Substitutions in a minibinder against FliS

Target, the flagellar biosynthesis protein FliS from Hyphomicrobiales: MYPRVANAAYRQANAAVAPTVALVRVYDELIVAMTQAVRAMEEGKHETCFARIQRVTTILRGLDCALDFERGGDIAERLHKVYNSYILQLHISYTRPDRVARYRRLMDGLRSLREAWVQVALEMRGG

Starting minibinder, 69 residues: MLIEFIIGFIEIILKFLKILDSDDPEEAEKYIKELEDLLDKYGYNNPDARKLLKELKSEVEERKKKKKK

Here is the predicted structure of the unmutated complex.
């Protein structure tokens, strides 16, 4: 195999791995903002809480808008439903008396998505 | 297909975050143009992305008016 062809294959695989790590960091940002929102909720800091929730929903909307349904197919459709469900549940849960517990469950869901992307990144390194 | 999906997905979201985190509205406007070019590069056909892009442009224009004041 010629070196140029081998180099192209390595560059393709490495490019996919590095961006996947960056996506995990986006999910870390979401989890940090959610943690800050819950803390503000518990402390009665309503303006801080609203700002953190807005950052979360804005990033989730960006993630949803970044989906390429033609290239992503079923994966993109599933992520679309997940992101829209999270945005809706963040709005609904805020009006509930058990909102802190509901937000903590939503945070657990984001951690699960983050771990799924970690596994994707690991599988791409192995390939 | 899957690799191209992941690369495009991540490039778009990272550019979007740069727009959100830019305090300078003229810098944010440059990132919006780059996001628009990126959507065109990948042949992106997500109608919600065009709606979000229009909203971002409007927000940045409002910030530019306030900064010039």
């Amino acid at each position: 195999m010629y070196p140029r062809v081998a180099n192209a294959a390595y560059r393709q695989a490495n490019a996919a791995v590095a961006p996947t790590v960056a996506l995990v960091r986006v999910y870390d940002e979401l989890i940090v903002a959610m943690t800050q929102a819950v803390r503000a909720m518990e402390e009665g800091k309503h303006e801080t809480c609203f700002a953190r929730i807005q950052r979360v929903t804005t990033i989730l909307r960006g993630l949803d808008c970044a989906l390429d349904f033609e290239r992503g197919g079923d994966i993109a459709e599933r992520l679309h439903k997940v992101y829209n469900s999270y945005i809706l549940q963040l709005h609904i849960s805020y009006t509930r008396p058990d909102r802190v517990a509901r937000y903590r469950r939503l945070m657990d869901g984001l951690r699960s998505l983050r771990e799924a992307w970690v596994q994707v990144a690991l599988e791409m390194r192995g390939g | 297909m899957l690799i191209e999906f992941i690369i495009g997905f991540i490039e778009i979201i990272l550019k979007f975050l740069k727009i959100l985190d830019s305090d300078d509205p003229e810098e944010a406007e440059k990132y919006i143009k780059e996001l628009e070019d990126l959507l065109d590069k990948y042949g992106y056909n997500n109608p919600d992305a065009r709606k979000l892009l229009k909203e971002l442009k409007s927000e940045v224009e409002e910030r530019k008016k306030k900064k010039k004041k």

The site was mostly helical. Target Leu23, Val26, Ile59, Leu63, Ala66 and Leu67 formed a nonpolar surface, bordered by charged Arg55, Arg61, Asp64 and Arg71. The binder laid its first helix along it, with further contacts mainly from a loop and its third helix. All structures were modelled and all binding effects computed from them, with nothing measured.

Bearing the Ile13Val substitution, the binder was predicted to bind about as strongly as the starting design. Ile13, in the first helix, rested against target Gly62 and Leu63; valine kept Leu63 and met Val26, while binder Phe9 lost target Trp117. A smaller side chain with the same beta branching appeared tolerable. The starting design remained the current lead.

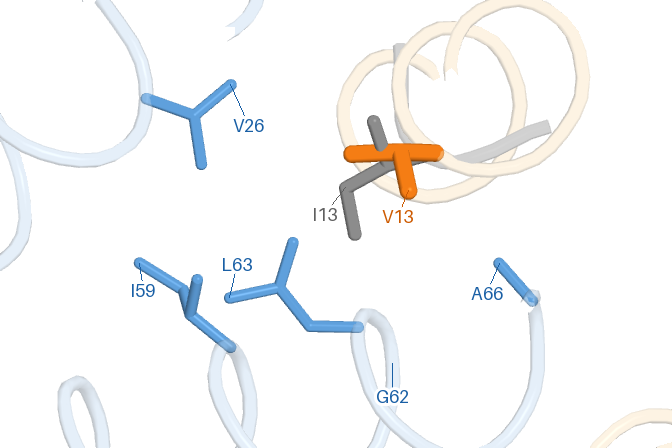
Ile13Val, with the old side chain in gray, the new in orange, and target residues including Val26, Gly62 and Leu63 in blue. Only one of the repeated predictions is pictured each time, with dashes for its possible hydrogen bonds; the text goes by what most predictions agree on, which may be fewer bonds.

Variant Phe5Ala was classed as lowering predicted affinity and was dropped. The Phe5 ring, early in the first helix, had nestled among target Leu67, Asp68, Arg71, Gly72 and Ala76. The mutant could not be placed reliably on the target, plausibly because a methyl group left most of that space empty.

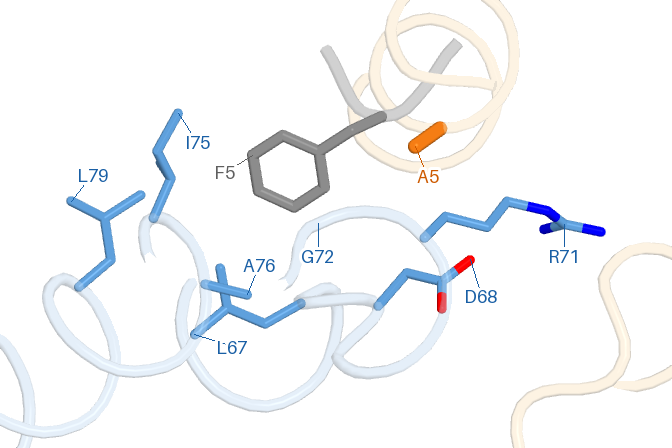
Phe5Ala among target Leu67, Asp68, Arg71, Gly72 and Ala76.

Computed affinity following Ile13Leu + Asp48Asn turned out lower, and neither substitution was kept. Asn48, in the third helix, removed a negative charge near target Asp64, while Leu13 moved the branch point of the side chain facing target Gly62 and Leu63. No dependable binding mode emerged. Leucine may have fitted poorly, but the two effects could not be separated.

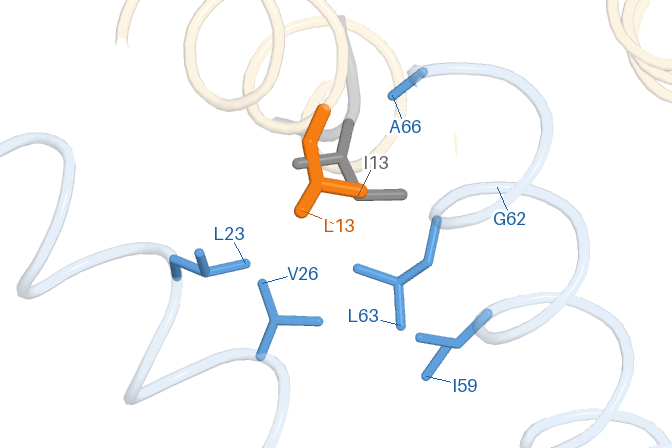
Ile13Leu near target Val26, Ile59, Gly62 and Leu63.

Given Phe5Asp, the binder was expected to bind worse, and the current lead stood. Its position on the target became uncertain. Aspartate replaced the ring with a short, charged group near target Leu67 and Asp68, which probably sacrificed nonpolar packing and may have added repulsion.

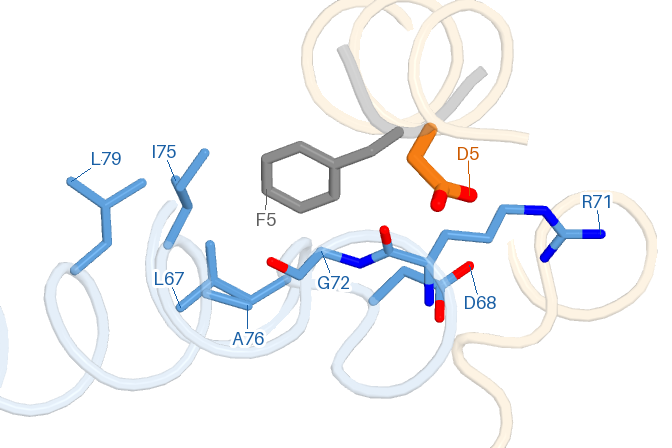
Phe5Asp, laid onto the earlier design's pose, beside target Leu67, Asp68 and Arg71.

With the Phe5His substitution, the binder was modelled as binding less strongly, so the mutant was set aside. Histidine retained a ring where phenylalanine had met target Leu67 and Ala76, yet gave no trustworthy complex. It is smaller and more polar, which suggested that aromatic character alone was not enough.

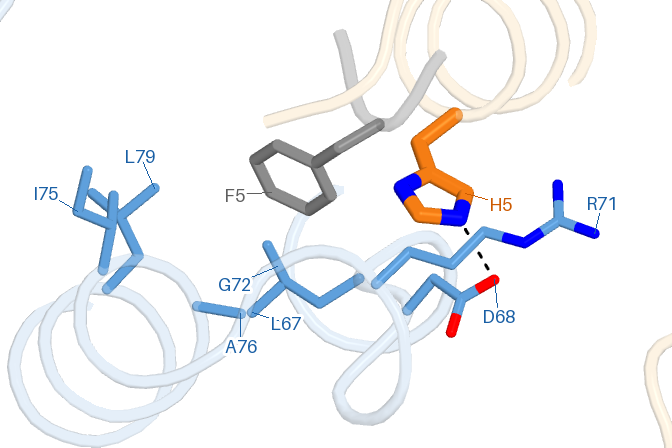
Phe5His with target Leu67, Arg71, Gly72 and Ala76.

Variant Ile13Met was predicted to be affinity-lowering and was not retained. A long, flexible side chain replaced the compact one against target Gly62 and Leu63, and the bound arrangement was no longer well defined. Together with the valine and leucine results, this hinted that beta-branched residues suited the close approach to the target helix.

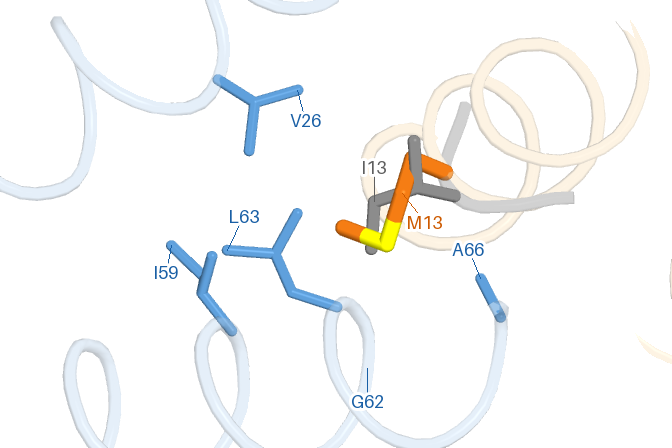
Ile13Met facing target Ile59, Gly62 and Leu63.

Predicted affinity after Phe16Met came out lower, leaving the current lead unchanged. Phe16, in the first helix, had covered target Thr58 and Gly62; the mutant's contacts could not be assigned with confidence. Glycine leaves a shallow hollow on a helix, and a flat ring probably covered it better than a flexible chain.

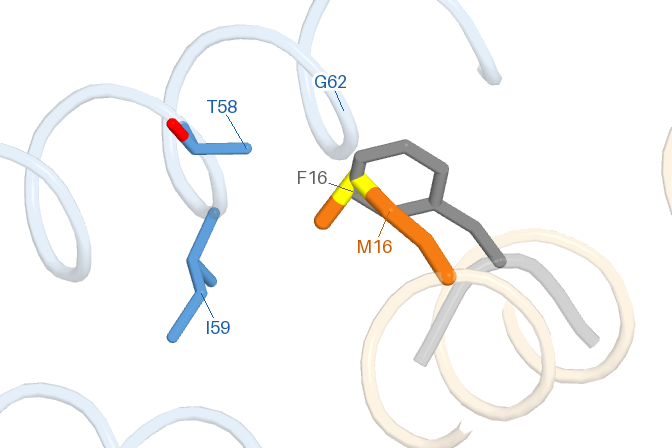
Phe16Met over target Thr58, Ile59 and Gly62.

Once given Leu39Tyr, the binder was expected to bind better, and this mutant became the current lead. Leu39, in the second helix, had made no persistent contact with the target. The longer tyrosine formed a hydrogen bond to the backbone of target Cys65, although binder Ala49 lost its contact with that residue. The added reach and polar tip likely explained the gain.

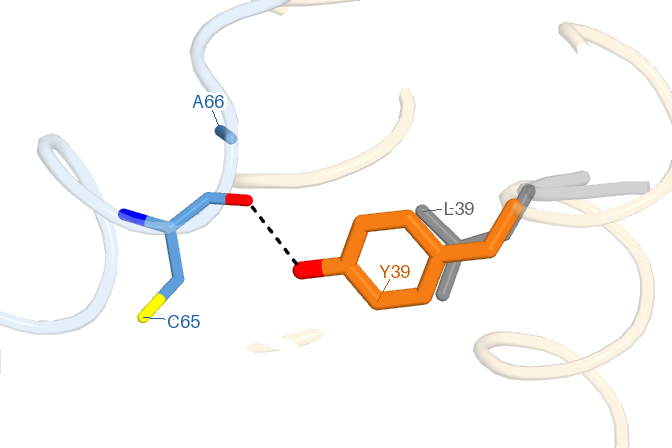
Leu39Tyr beside target Cys65 and Ala66.

Carrying Met1Ser as well, the binder was predicted to bind more strongly, and the substitution was kept. Both residues only grazed target Arg71 from the binder's N-terminus. Elsewhere, binder Phe5 gained target Leu79 and binder Ile6 lost target Met124. A small polar residue may have let the helix end settle differently, but its own contacts offered no explanation.

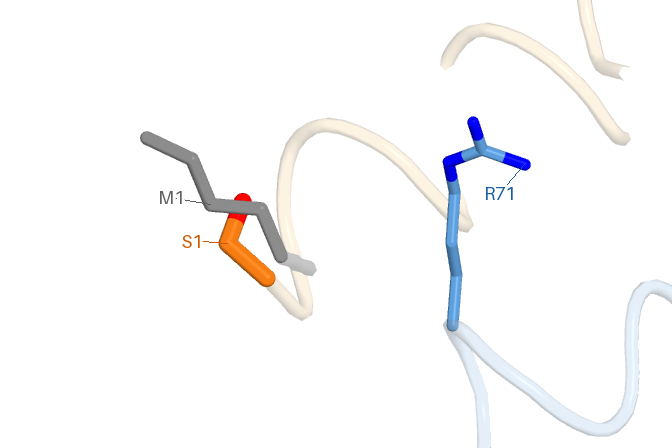
Met1Ser next to target Arg71.

Variant Tyr44Leu + Val60Thr was computed to be affinity-enhancing and became the current lead. In the binder's loop, Tyr44 had hydrogen-bonded to the backbone of target Ala66 and leaned on Leu67 and Asp68; leucine kept only Asp68. Binder position 60, in the third helix, had no lasting target contact before or after. Binder Ile6 regained target Met124, while Tyr39 lost its bond to target Cys65. Those backbone hydrogen bonds therefore seemed dispensable here, though neither substitution could be credited alone.

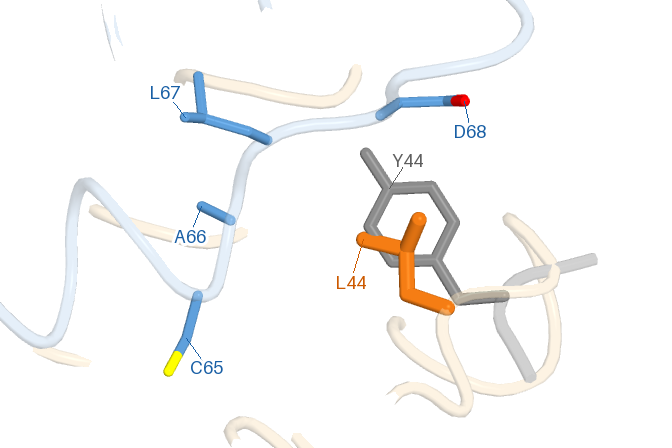
Tyr44Leu alongside target Ala66, Leu67 and Asp68.

Modelled affinity following Leu2Val + Leu20Met was far lower, and the pair was discarded. Both lay in the first helix. Val2 still touched target Ile75, and Met20 kept target Thr58 while adding Ile59. The contacts did not account for so large a loss, and the added one was no guide to the outcome.

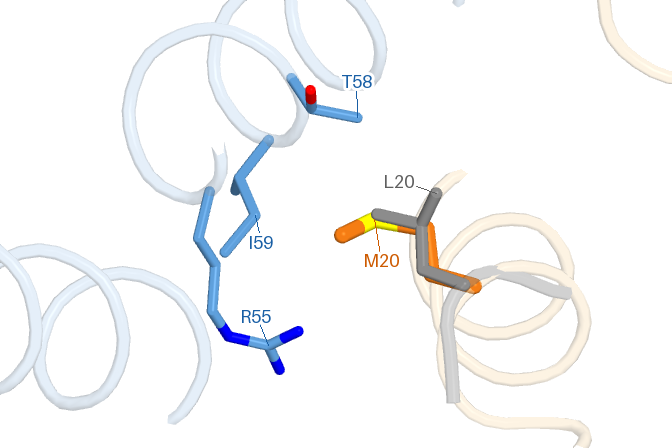
Leu20Met near target Arg55, Thr58 and Ile59.

Given Asp21Asn, the binder was expected to bind much as before, so the current lead kept aspartate. This first-helix residue had formed a salt bridge with target Arg55; asparagine instead hydrogen-bonded to target Arg55 and Glu29. Binder Leu44 gained target Leu67, while binder Glu4 and Tyr42 lost their polar links to target Arg71. An amide can both donate and accept hydrogen bonds, which may have offset the missing charge.

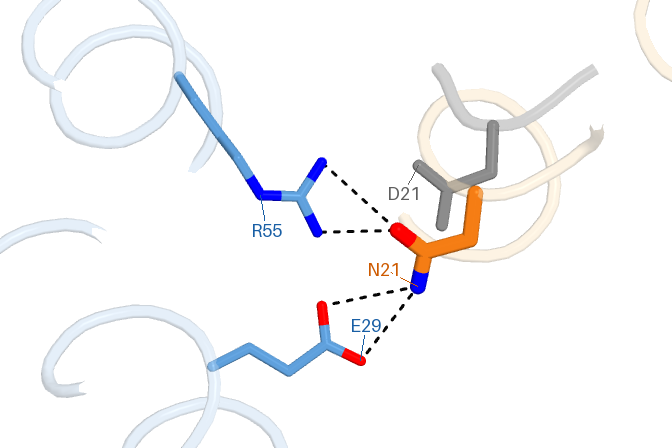
Asp21Asn with target Glu29 and Arg55.

Bearing Ile6Lys + Phe9Ala, the binder was predicted to bind far less strongly, and both were rejected. In the first helix, Ile6 had lain against target Trp117 and Met124, and Phe9 among target Leu23, Leu63, Ala66, Leu67 and Tyr83. The mutant found no convincing placement. Adding a charge at a nonpolar patch and emptying a hydrophobic pocket were both plausible causes, with their shares unresolved.

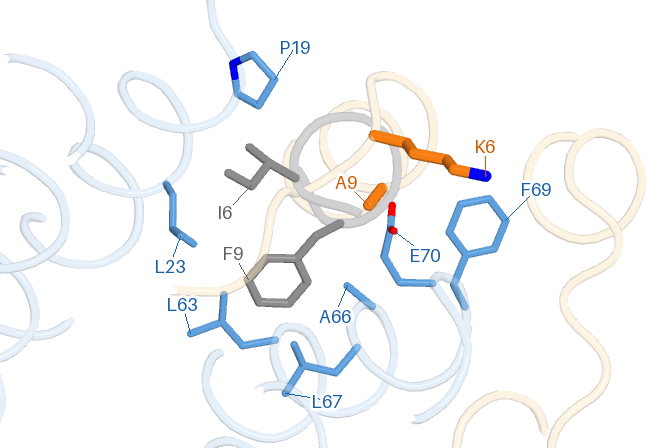
Ile6Lys + Phe9Ala with target Pro19, Leu23, Leu63, Ala66 and Leu67.

Variant Phe16Leu was classed as sharply lowering predicted affinity and was dropped. Leucine held target Thr58 but no longer covered Gly62. Farther away, binder Glu4 and Tyr42 lost target Arg71, and binder Ile6 lost target Met124. As with methionine, hydrophobicity alone did not seem to replace the flat ring.

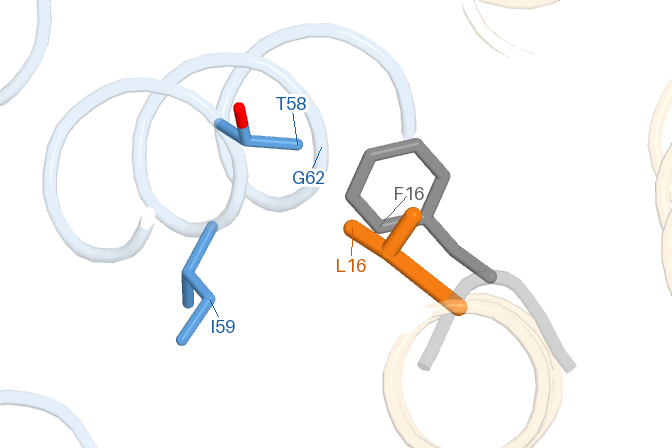
Phe16Leu over target Thr58, Ile59 and Gly62.

Computed affinity after Phe5Trp + Leu44Trp turned out far lower, and the current lead stood. Trp5 bonded to the backbone of target Asp68 and reached Ile75 and Trp117, but gave up Leu67 and Leu79. Trp44 bonded to the backbone of target Ala66 and Leu67, and binder Tyr39, Asn45 and Asn46 also gained hydrogen bonds. Meanwhile binder Phe9 lost target Tyr83, and binder Glu4 lost its salt bridge to target Arg71. One or both bulky rings may have disturbed nonpolar packing that the new bonds could not replace.

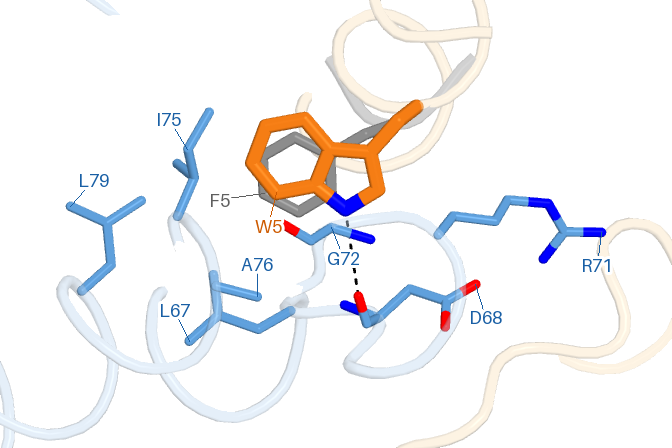
Phe5Trp among target Leu67, Asp68, Ile75 and Leu79.

When given Leu17Met, the binder was expected to bind better, and the substitution was carried forward. Leu17, in the first helix, had contacted target Val26 and Ile59; methionine kept both and extended to Glu29. Its longer, unbranched chain may have followed this surface more closely. The gain came even though binder Ile6, Ile13 and Tyr42 lost contacts with target Met124, Val26 and Arg71, respectively.

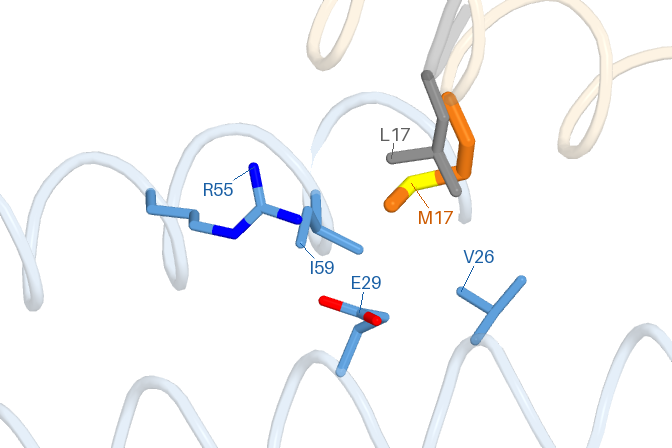
Leu17Met beside target Val26, Glu29 and Ile59.

The best design overall was Met1Ser + Leu17Met + Leu39Tyr + Tyr44Leu + Val60Thr. It was predicted to bind far better than the start, with a confidently modelled interface.

Final sequence: SLIEFIIGFIEIILKFMKILDSDDPEEAEKYIKELEDLYDKYGLNNPDARKLLKELKSETEERKKKKKK

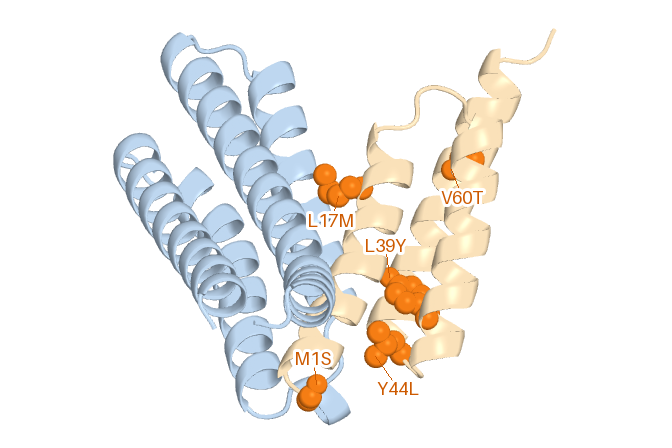
The final complex, with the target in pale blue, the binder in pale orange and side chains differing from the start as orange spheres.

The predictions favored a binder whose first helix carried the interface on a closely fitted nonpolar face. That meant phenylalanine at position 5 near target Leu67 and Leu79, phenylalanine at 16 over target Gly62, beta-branched isoleucine or valine at 13, and methionine at 17 against target Val26, Glu29 and Ile59. Binder Phe9 and Ile6 also looked worth preserving, though they were only changed together. Around this core, the models preferred serine at binder position 1 and tyrosine at 39, favored Leu44 and Thr60 as a pair, and accepted aspartate or asparagine at 21 opposite target Arg55. They disfavored small or polar residues at 5, methionine at 13, aliphatic replacements at 16, tryptophans at 5 and 44 together, and Val2 with Met20. Extra hydrogen bonds did not reliably raise predicted affinity; the shape of the nonpolar side chains appeared to matter more.